User: The target is a bacterial protein containing a dinitrogenase iron-molybdenum cofactor biosynthesis domain, and the design is a 65-residue minibinder.

Target sequence: MNSKNRSPHIKHASWGRLEIDGKAEPYKDAKLFPGGSRDWNWRETGTSHNPGIQISDVQELLDHGATIVVLSRGMAECLQVPRETLDFLKKRQITAHVLPTKEAVALYNKLSETEPVGGLFHTTC

Starting binder: QFSREEQERLIEELLRRYRESGGRITEELLRPIDEAIESREMLERLFRRMGFRDFREFKRRILEN

Computed backbone of the complex, before any changes:
Amino acid sequence: MNSKNRSPHIKHASWGRLEIDGKAEPYKDAKLFPGGSRDWNWRETGTSHNPGIQISDVQELLDHGATIVVLSRGMAECLQVPRETLDFLKKRQITAHVLPTKEAVALYNKLSETEPVGGLFHTTC
Amino acid sequence: QFSREEQERLIEELLRRYRESGGRITEELLRPIDEAIESREMLERLFRRMGFRDFREFKRRILEN
Repeated sequence: MNSKNRSPHIKHASWGRLEIDGKAEPYKDAKLFPGGSRDWNWRETGTSHNPGIQISDVQELLDHGATIVVLSRGMAECLQVPRETLDFLKKRQITAHVLPTKEAVALYNKLSETEPVGGLFHTTC
Repeated sequence: QFSREEQERLIEELLRRYRESGGRITEELLRPIDEAIESREMLERLFRRMGFRDFREFKRRILEN
């Protein structure tokens, strides 16, 4: 993987806090993708805990070249992932992992070493 | 950061919303939890007041909405 377009490494995750290697300010909710990261603002897409993560939430990961995505469900697994979102990814041959946030962070970091991985991280409920 | 008294006041308000919903875990409850609950410990205090023993039971109730 080209180091300039590498998916960023998560340095630390705890309730309400996601620290990214090389970033001074932590996130509460974050989109990570090859080459960068930014705040994940649920108001941009109308996302709610149920029905959950929208196609529009994952699109930016794909736009930045992710071929594998890790979708966190929150620390208390309150955030759902609708079938429509998973079907959208499957149709585009994007591998999706749906996990509670701590496990999602661990898998994402492992994949980021060798793969163009994207992730959606919700660090509260 | 909320003081302990402020945390308890917030927990009481969230309990009121939970009871008014008929014990349902709706977005009207979850959004304030995301915005104002500051720790896992604070959330666990809330869960105990709602009658849950752990996060697995809480998660199951979300899916029942």

Where do they meet?

Advisor: The site consists mostly of target loops, which present Trp15, Lys28, His49, Ala76, Glu77, Cys78, Thr124 and Cys125, with His122 contributed by a strand. None of these binders has been made or assayed; all structures and binding effects are predictions.

User: Taking the starting binder as the baseline, what about arginine 40 to glutamate?

Advisor: Arg40, in helix 3, rests against the target's Trp15. The substitution is predicted to boost binding, and this variant becomes the baseline. Glu40 still touches Trp15, while binder Leu30 gains target Cys125, binder Lys59 gains target Ala76, and binder Leu63 leaves target Gln80. The charge reversal may help the binder settle differently.

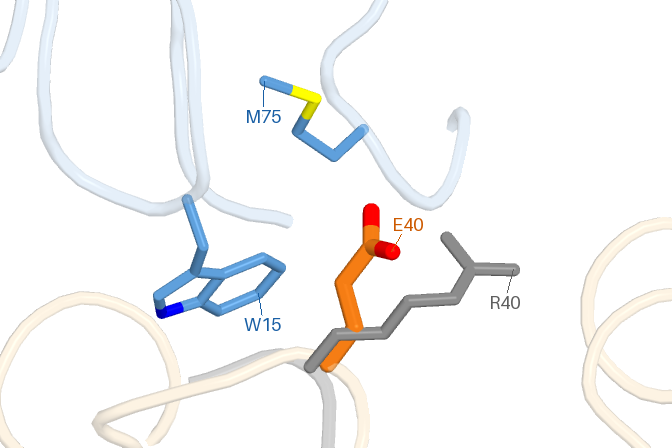
Arginine 40 to glutamate beside target Trp15 and Met75, with the old side chain gray, the new one orange and target residues blue. In every panel, a dashed line is a polar contact in that particular model; the text goes by what most predictions agree on, which may be fewer bonds.

User: And lysine 59 to arginine?

Advisor: Lys59, in helix 4, touches the target's Ala76 and forms a salt bridge with its Glu77. Arginine is predicted to be tolerated without benefit, so the baseline stays. It makes the same contacts, suggesting that either positive side chain serves.

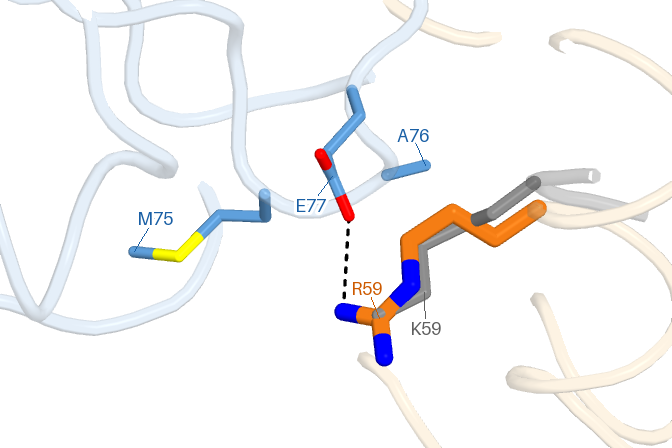
Lysine 59 to arginine, with target Met75, Ala76 and Glu77.

User: What about leucine 30 to phenylalanine with isoleucine 37 to arginine?

Advisor: Leu30, in helix 2, lies against the target's His49, Cys78 and Cys125. Ile37, in a loop, meets target Trp15 through packing and a backbone hydrogen bond. The pair is predicted to be severely damaging. No reliable binding arrangement emerges, so crowding by the ring and a misplaced charge are only possible explanations.

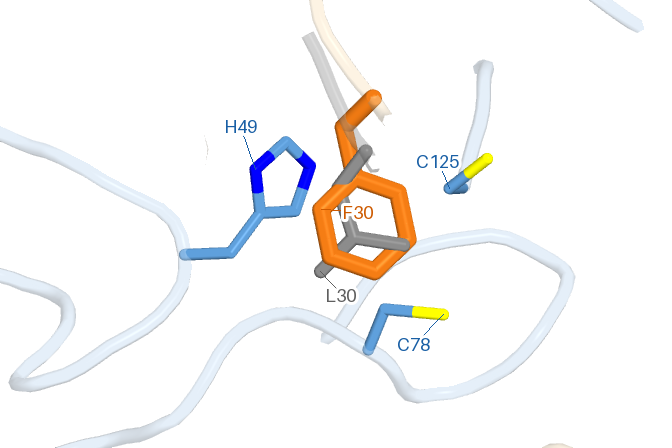
Leucine 30 to phenylalanine, with target His49, Cys78 and Cys125.

User: How does isoleucine 62 to valine fare?

Advisor: Ile62, in helix 4, contacts the target's Cys78. Predicted binding is essentially unchanged, and the baseline keeps isoleucine. Valine still reaches Cys78, and binder Ile33 picks up target Trp15, so the extra carbon seems dispensable.

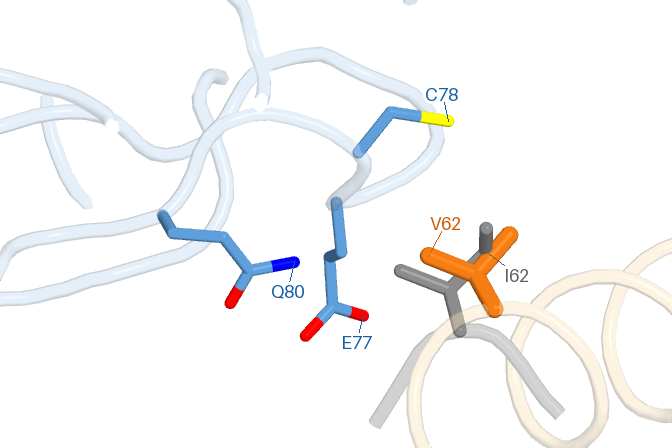
Isoleucine 62 to valine, with target Glu77, Cys78 and Gln80.

User: What of methionine 42 to glutamate, lysine 59 to phenylalanine and glutamate 64 to arginine?

Advisor: Met42 in helix 3 and Glu64 in helix 4 have no lasting target contact, whereas Lys59 pairs with target Glu77. This variant is predicted to diminish binding. Phe59 lies against the target's Arg73, Ala76 and Glu77 but cannot form a salt bridge, and the other two positions remain unengaged. The lost charge pair is a plausible cause, though it isn't isolated.

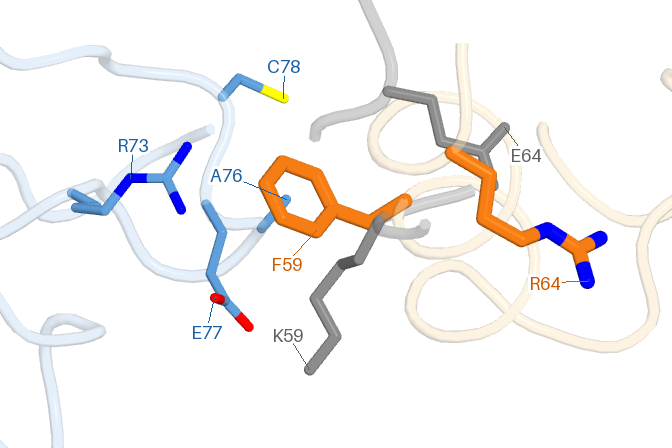
Lysine 59 to phenylalanine and glutamate 64 to arginine, with target Arg73, Ala76, Glu77 and Cys78.

User: And isoleucine 37 to valine, arginine 48 to proline and lysine 59 to phenylalanine?

Advisor: Ile37 holds target Trp15, Lys59 meets target Ala76 and Glu77, and Arg48 in helix 3 has no regular target partner. The combination is predicted to be damaging. Val37 preserves the Trp15 interactions, but Phe59 disengages, and binder Phe58 and Ile62 leave target Cys78. New contacts, including binder Phe52 with target Trp15 and Met75, apparently fail to compensate. Proline may distort helix 3, compounding the missing salt bridge.

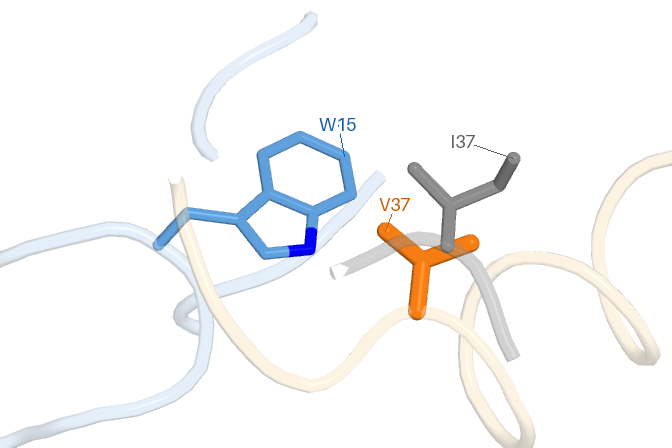
Isoleucine 37 to valine, with target Trp15.

User: What does leucine 43 to isoleucine do?

Advisor: Leu43, in helix 3, also leans on the target's Trp15. The substitution is predicted to be tolerated, leaving the baseline as it is. Ile43 keeps that contact, and Trp15 gains binder Ile33 and Phe55 while losing Glu40. A similarly sized hydrophobic residue seems merely to redistribute the packing.

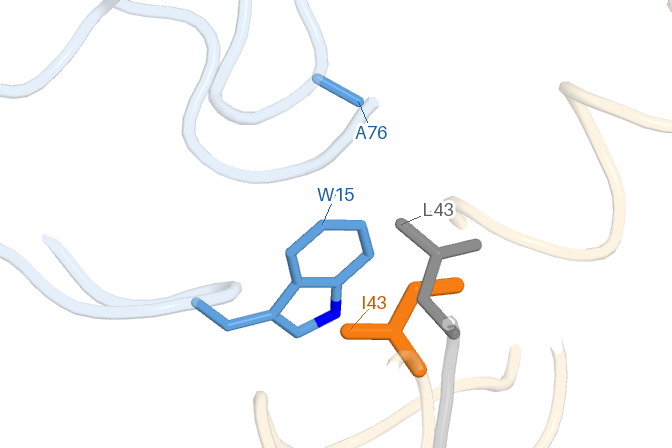
Leucine 43 to isoleucine, with target Trp15 and Ala76.

User: How about glutamate 27 to alanine, phenylalanine 55 to glycine and isoleucine 62 to valine?

Advisor: Glu27, in helix 2, touches target Ser48 and hydrogen-bonds to the backbone and side chain of target His49. In helix 4, Phe55 covers target Met75 and Ala76, and Ile62 meets target Cys78. This variant is predicted to diminish binding sharply. The binder sits differently: Ala27 grazes Cys78, Gly55 has no stable contact, and Val62 moves to target Trp15. Since valine alone is tolerated, the lost hydrogen bonds or a helix loosened by glycine are likelier causes.

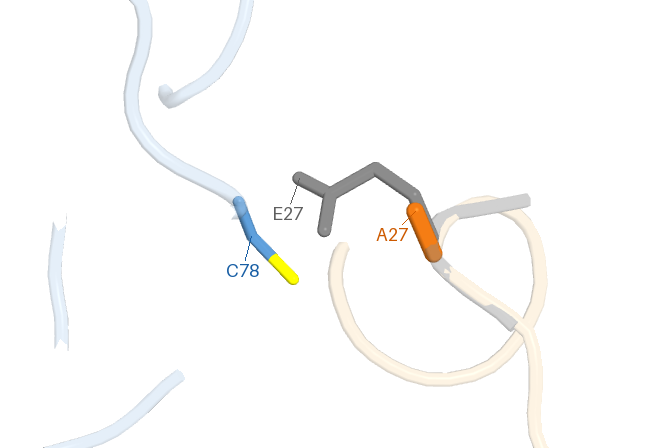
Glutamate 27 to alanine, with target Cys78 and the old binder overlaid on the new pose.

User: And glutamate 27 to asparagine, aspartate 34 to asparagine and leucine 43 to isoleucine?

Advisor: Glu27 bonds to target His49, and Leu43 touches target Trp15. Asp34, in helix 2, hydrogen-bonds to the target's His49, Thr124 and Cys125 backbone, and through its own backbone to target Lys28. The set is predicted to be highly damaging. Yet Asn27 bonds to target Ser48, His49 and Asn50, Asn34 keeps its partners and adds target His122, and Ile43 stays on Trp15. The contacts don't explain the loss; removing two negative charges might.

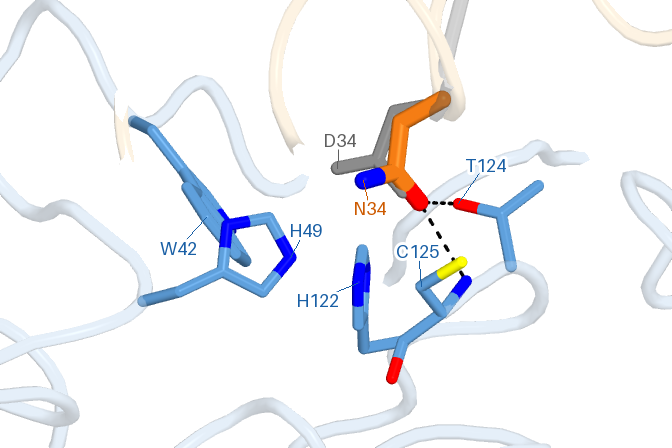
Aspartate 34 to asparagine, with target Trp42, His49, His122, Thr124 and Cys125.

User: What about phenylalanine 55 to alanine with leucine 63 to alanine?

Advisor: Phe55 rests on the target's Met75 and Ala76, while Leu63, also in helix 4, only brushes target Arg73. The pair is predicted to be advantageous and joins Glu40 in the baseline. Neither alanine keeps a target contact, but binder Ile33 gains target Trp15. Less bulk, or alanine's preference for helices, may improve the fit.

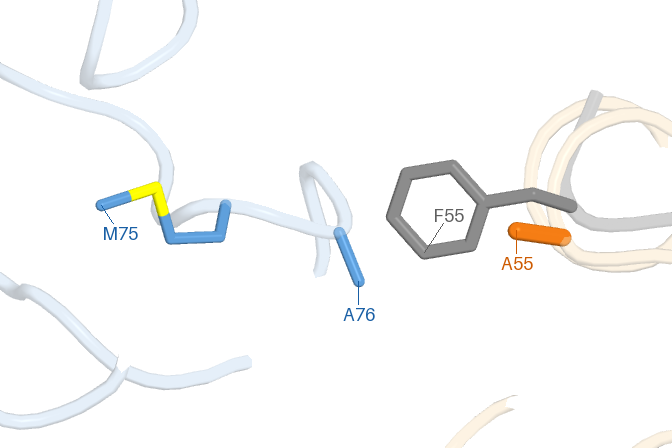
Phenylalanine 55 to alanine, with target Met75 and Ala76.

User: What happens with leucine 30 to histidine and isoleucine 33 to leucine?

Advisor: Leu30 sits against target His49, Cys78 and Cys125, and its helix 2 neighbor Ile33 against target Trp15 and Cys125. Together the substitutions are predicted to diminish binding greatly. The binder cannot be placed with confidence. Histidine may be too polar or rigid here, though leucine's different branching could also matter.

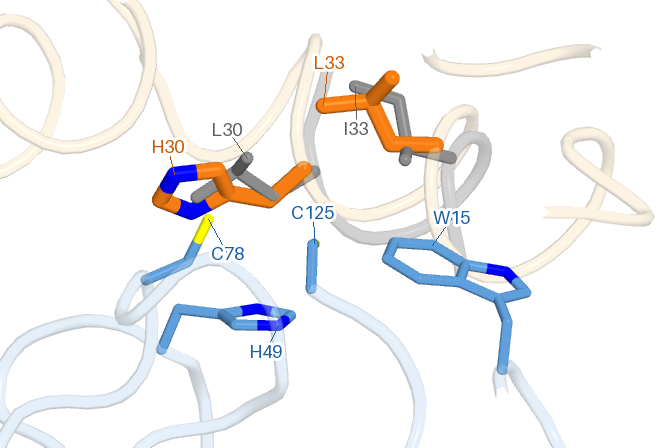
Leucine 30 to histidine and isoleucine 33 to leucine, with target Trp15, His49, Cys78 and Cys125.

User: And leucine 43 to tyrosine?

Advisor: Leu43 contacts only Trp15 on the target. Tyrosine is predicted to be tolerated, with no gain to carry forward. It spans target Trp15 and Ala76, but binder Glu40 loses the former and Lys59 the latter, so the changes may cancel.

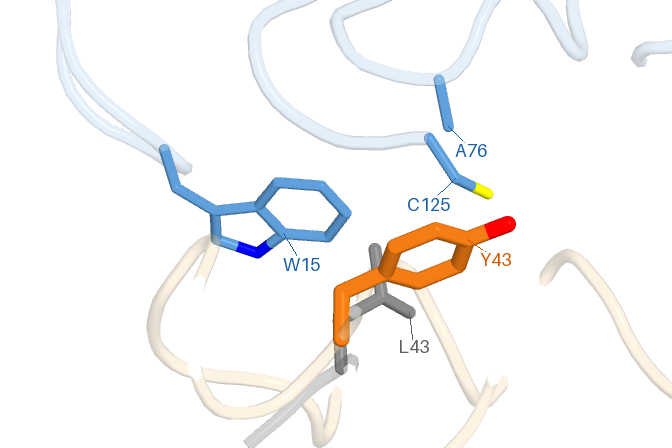
Leucine 43 to tyrosine, with target Trp15, Ala76 and Cys125.

User: How about aspartate 34 to serine with glutamate 40 to leucine?

Advisor: Asp34 bonds to the target's Lys28, His49, His122, Thr124 and Cys125, and Glu40 touches its Trp15. This variant is predicted to be very damaging. Leu40 keeps Trp15, but Ser34 retains only Lys28 and Thr124. Short, uncharged serine probably cannot sustain the network, although Leu40 may share the blame.

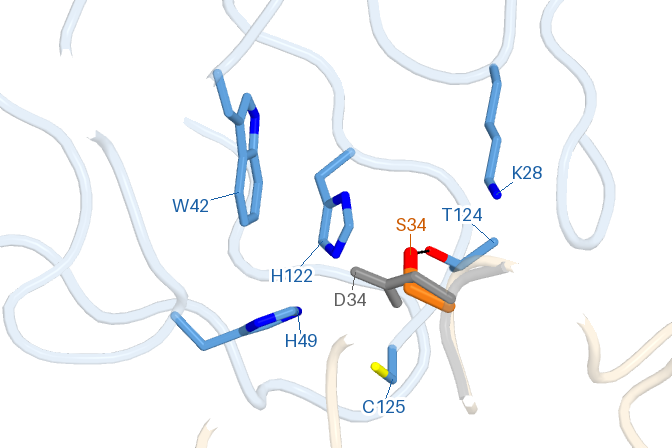
Aspartate 34 to serine, with target Lys28, Trp42, His49, His122, Thr124 and Cys125.

User: What of glutamate 38 to arginine with phenylalanine 58 to tyrosine?

Advisor: Glu38, in a loop, skims target Trp15, and Phe58, in helix 4, presses against target Cys78. The pair is predicted to diminish binding. Arg38 remains peripheral, while Tyr58 leaves Cys78 and just grazes target Ala76. Binder Ile33 also loses Trp15, and binder Asp34 loses its backbone bond to target Lys28. Either substitution could be responsible.

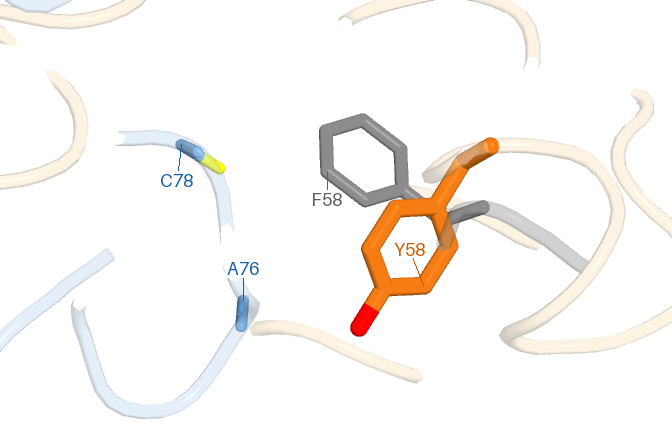
Phenylalanine 58 to tyrosine, with target Ala76 and Cys78.

User: And leucine 30 to arginine with aspartate 34 to glutamate?

Advisor: Leu30 nestles against target His49, Cys78 and Cys125, beside the hydrogen bonds made by Asp34. The substitutions are predicted to be severely damaging, and no dependable complex results. Arginine may bury a charge, and glutamate may be too long for the network despite staying negative.

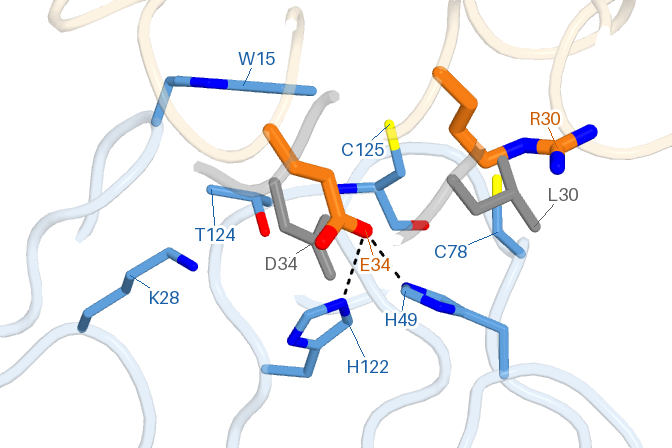
Aspartate 34 to glutamate and leucine 30 to arginine, with target Trp15, Lys28, His49, Cys78, His122, Thr124 and Cys125.

User: What does glutamate 38 to arginine do alone?

Advisor: Glu38 makes only glancing contact with target Trp15. The substitution is predicted to be damaging. Arg38 touches it just as lightly, but binder Asp34 again loses its backbone bond to target Lys28, suggesting an indirect effect of charge or loop shape. The earlier loss therefore need not come from Tyr58.

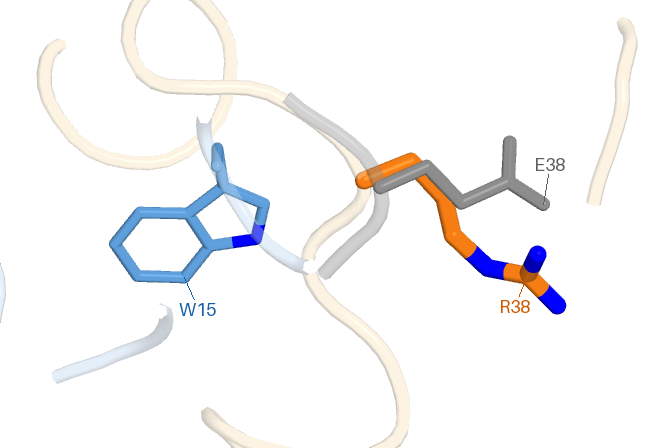
Glutamate 38 to arginine, with target Trp15.

User: What about leucine 43 to phenylalanine, phenylalanine 47 to tyrosine and lysine 59 to arginine?

Advisor: In this baseline, Leu43 touches target Trp15, Lys59 touches only target Ala76, and Phe47 in helix 3 has no persistent target contact. The variant is predicted to boost binding and becomes the baseline. Phe43 spans target Trp15, Ala76 and Cys125, while Tyr47 stays unengaged. Arg59 meets target Cys78 and forms a salt bridge with target Glu77, despite the target's positive Arg73 nearby. These gains may outweigh the packing lost by binder Leu30 and Ile33, but no single substitution can take the credit.

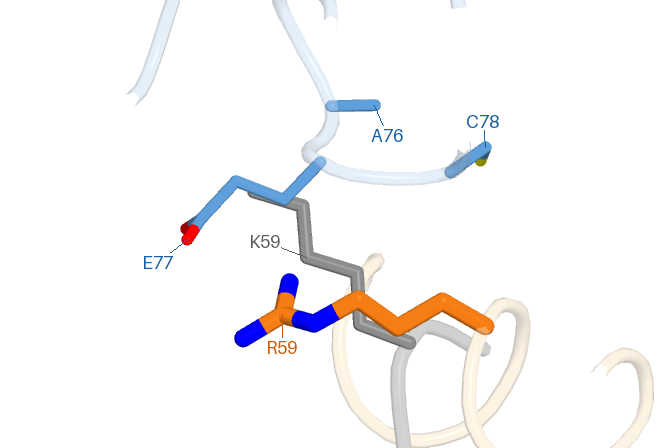
Lysine 59 to arginine, with target Ala76, Glu77 and Cys78 and the old binder overlaid on the new pose.

User: Which design is best overall?

Advisor: That last variant, which carries Glu40, Phe43, Tyr47, Ala55, Arg59 and Ala63. It is predicted to bind far better than the start, with a confidently modelled interface.

Final binder: QFSREEQERLIEELLRRYRESGGRITEELLRPIDEAIESEEMFERLYRRMGFRDAREFRRRIAEN

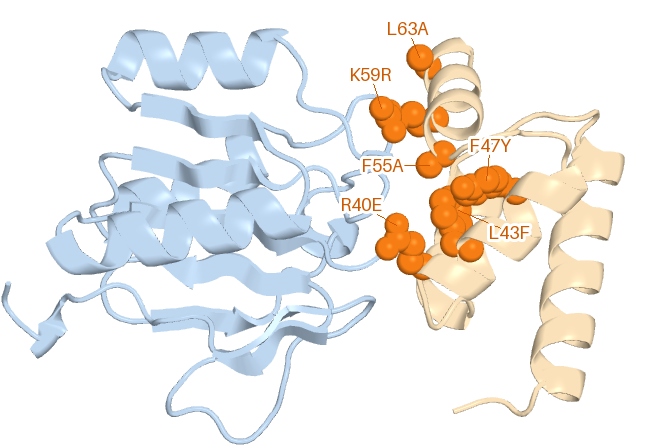
The final complex, with the target pale blue, the binder pale orange and side chains that differ from the start as orange spheres.

User: So what does this target want from a binder?

Advisor: The predictions favor an acidic anchor on helix 2, with Glu27 bonding to target His49, and Asp34 to target Lys28, His49, His122, Thr124 and Cys125. Around it they favor hydrophobic binder residues: Leu30 and Ile33 by target His49 and Cys125, Ile37 on target Trp15, and Phe58 with isoleucine or valine at 62 on target Cys78. Binder position 43 accepts aliphatic or aromatic side chains against Trp15, and position 59 suits a positive charge facing target Glu77. Glutamate is preferred to arginine at binder positions 38 and 40, and alanines at 55 and 63 are favored as a pair.

The predictions argue against replacing the binder's Leu30 or Asp34, neutralizing Glu27, putting phenylalanine at 59, or introducing proline or glycine into its helices, although each of those warnings comes from variants with several substitutions.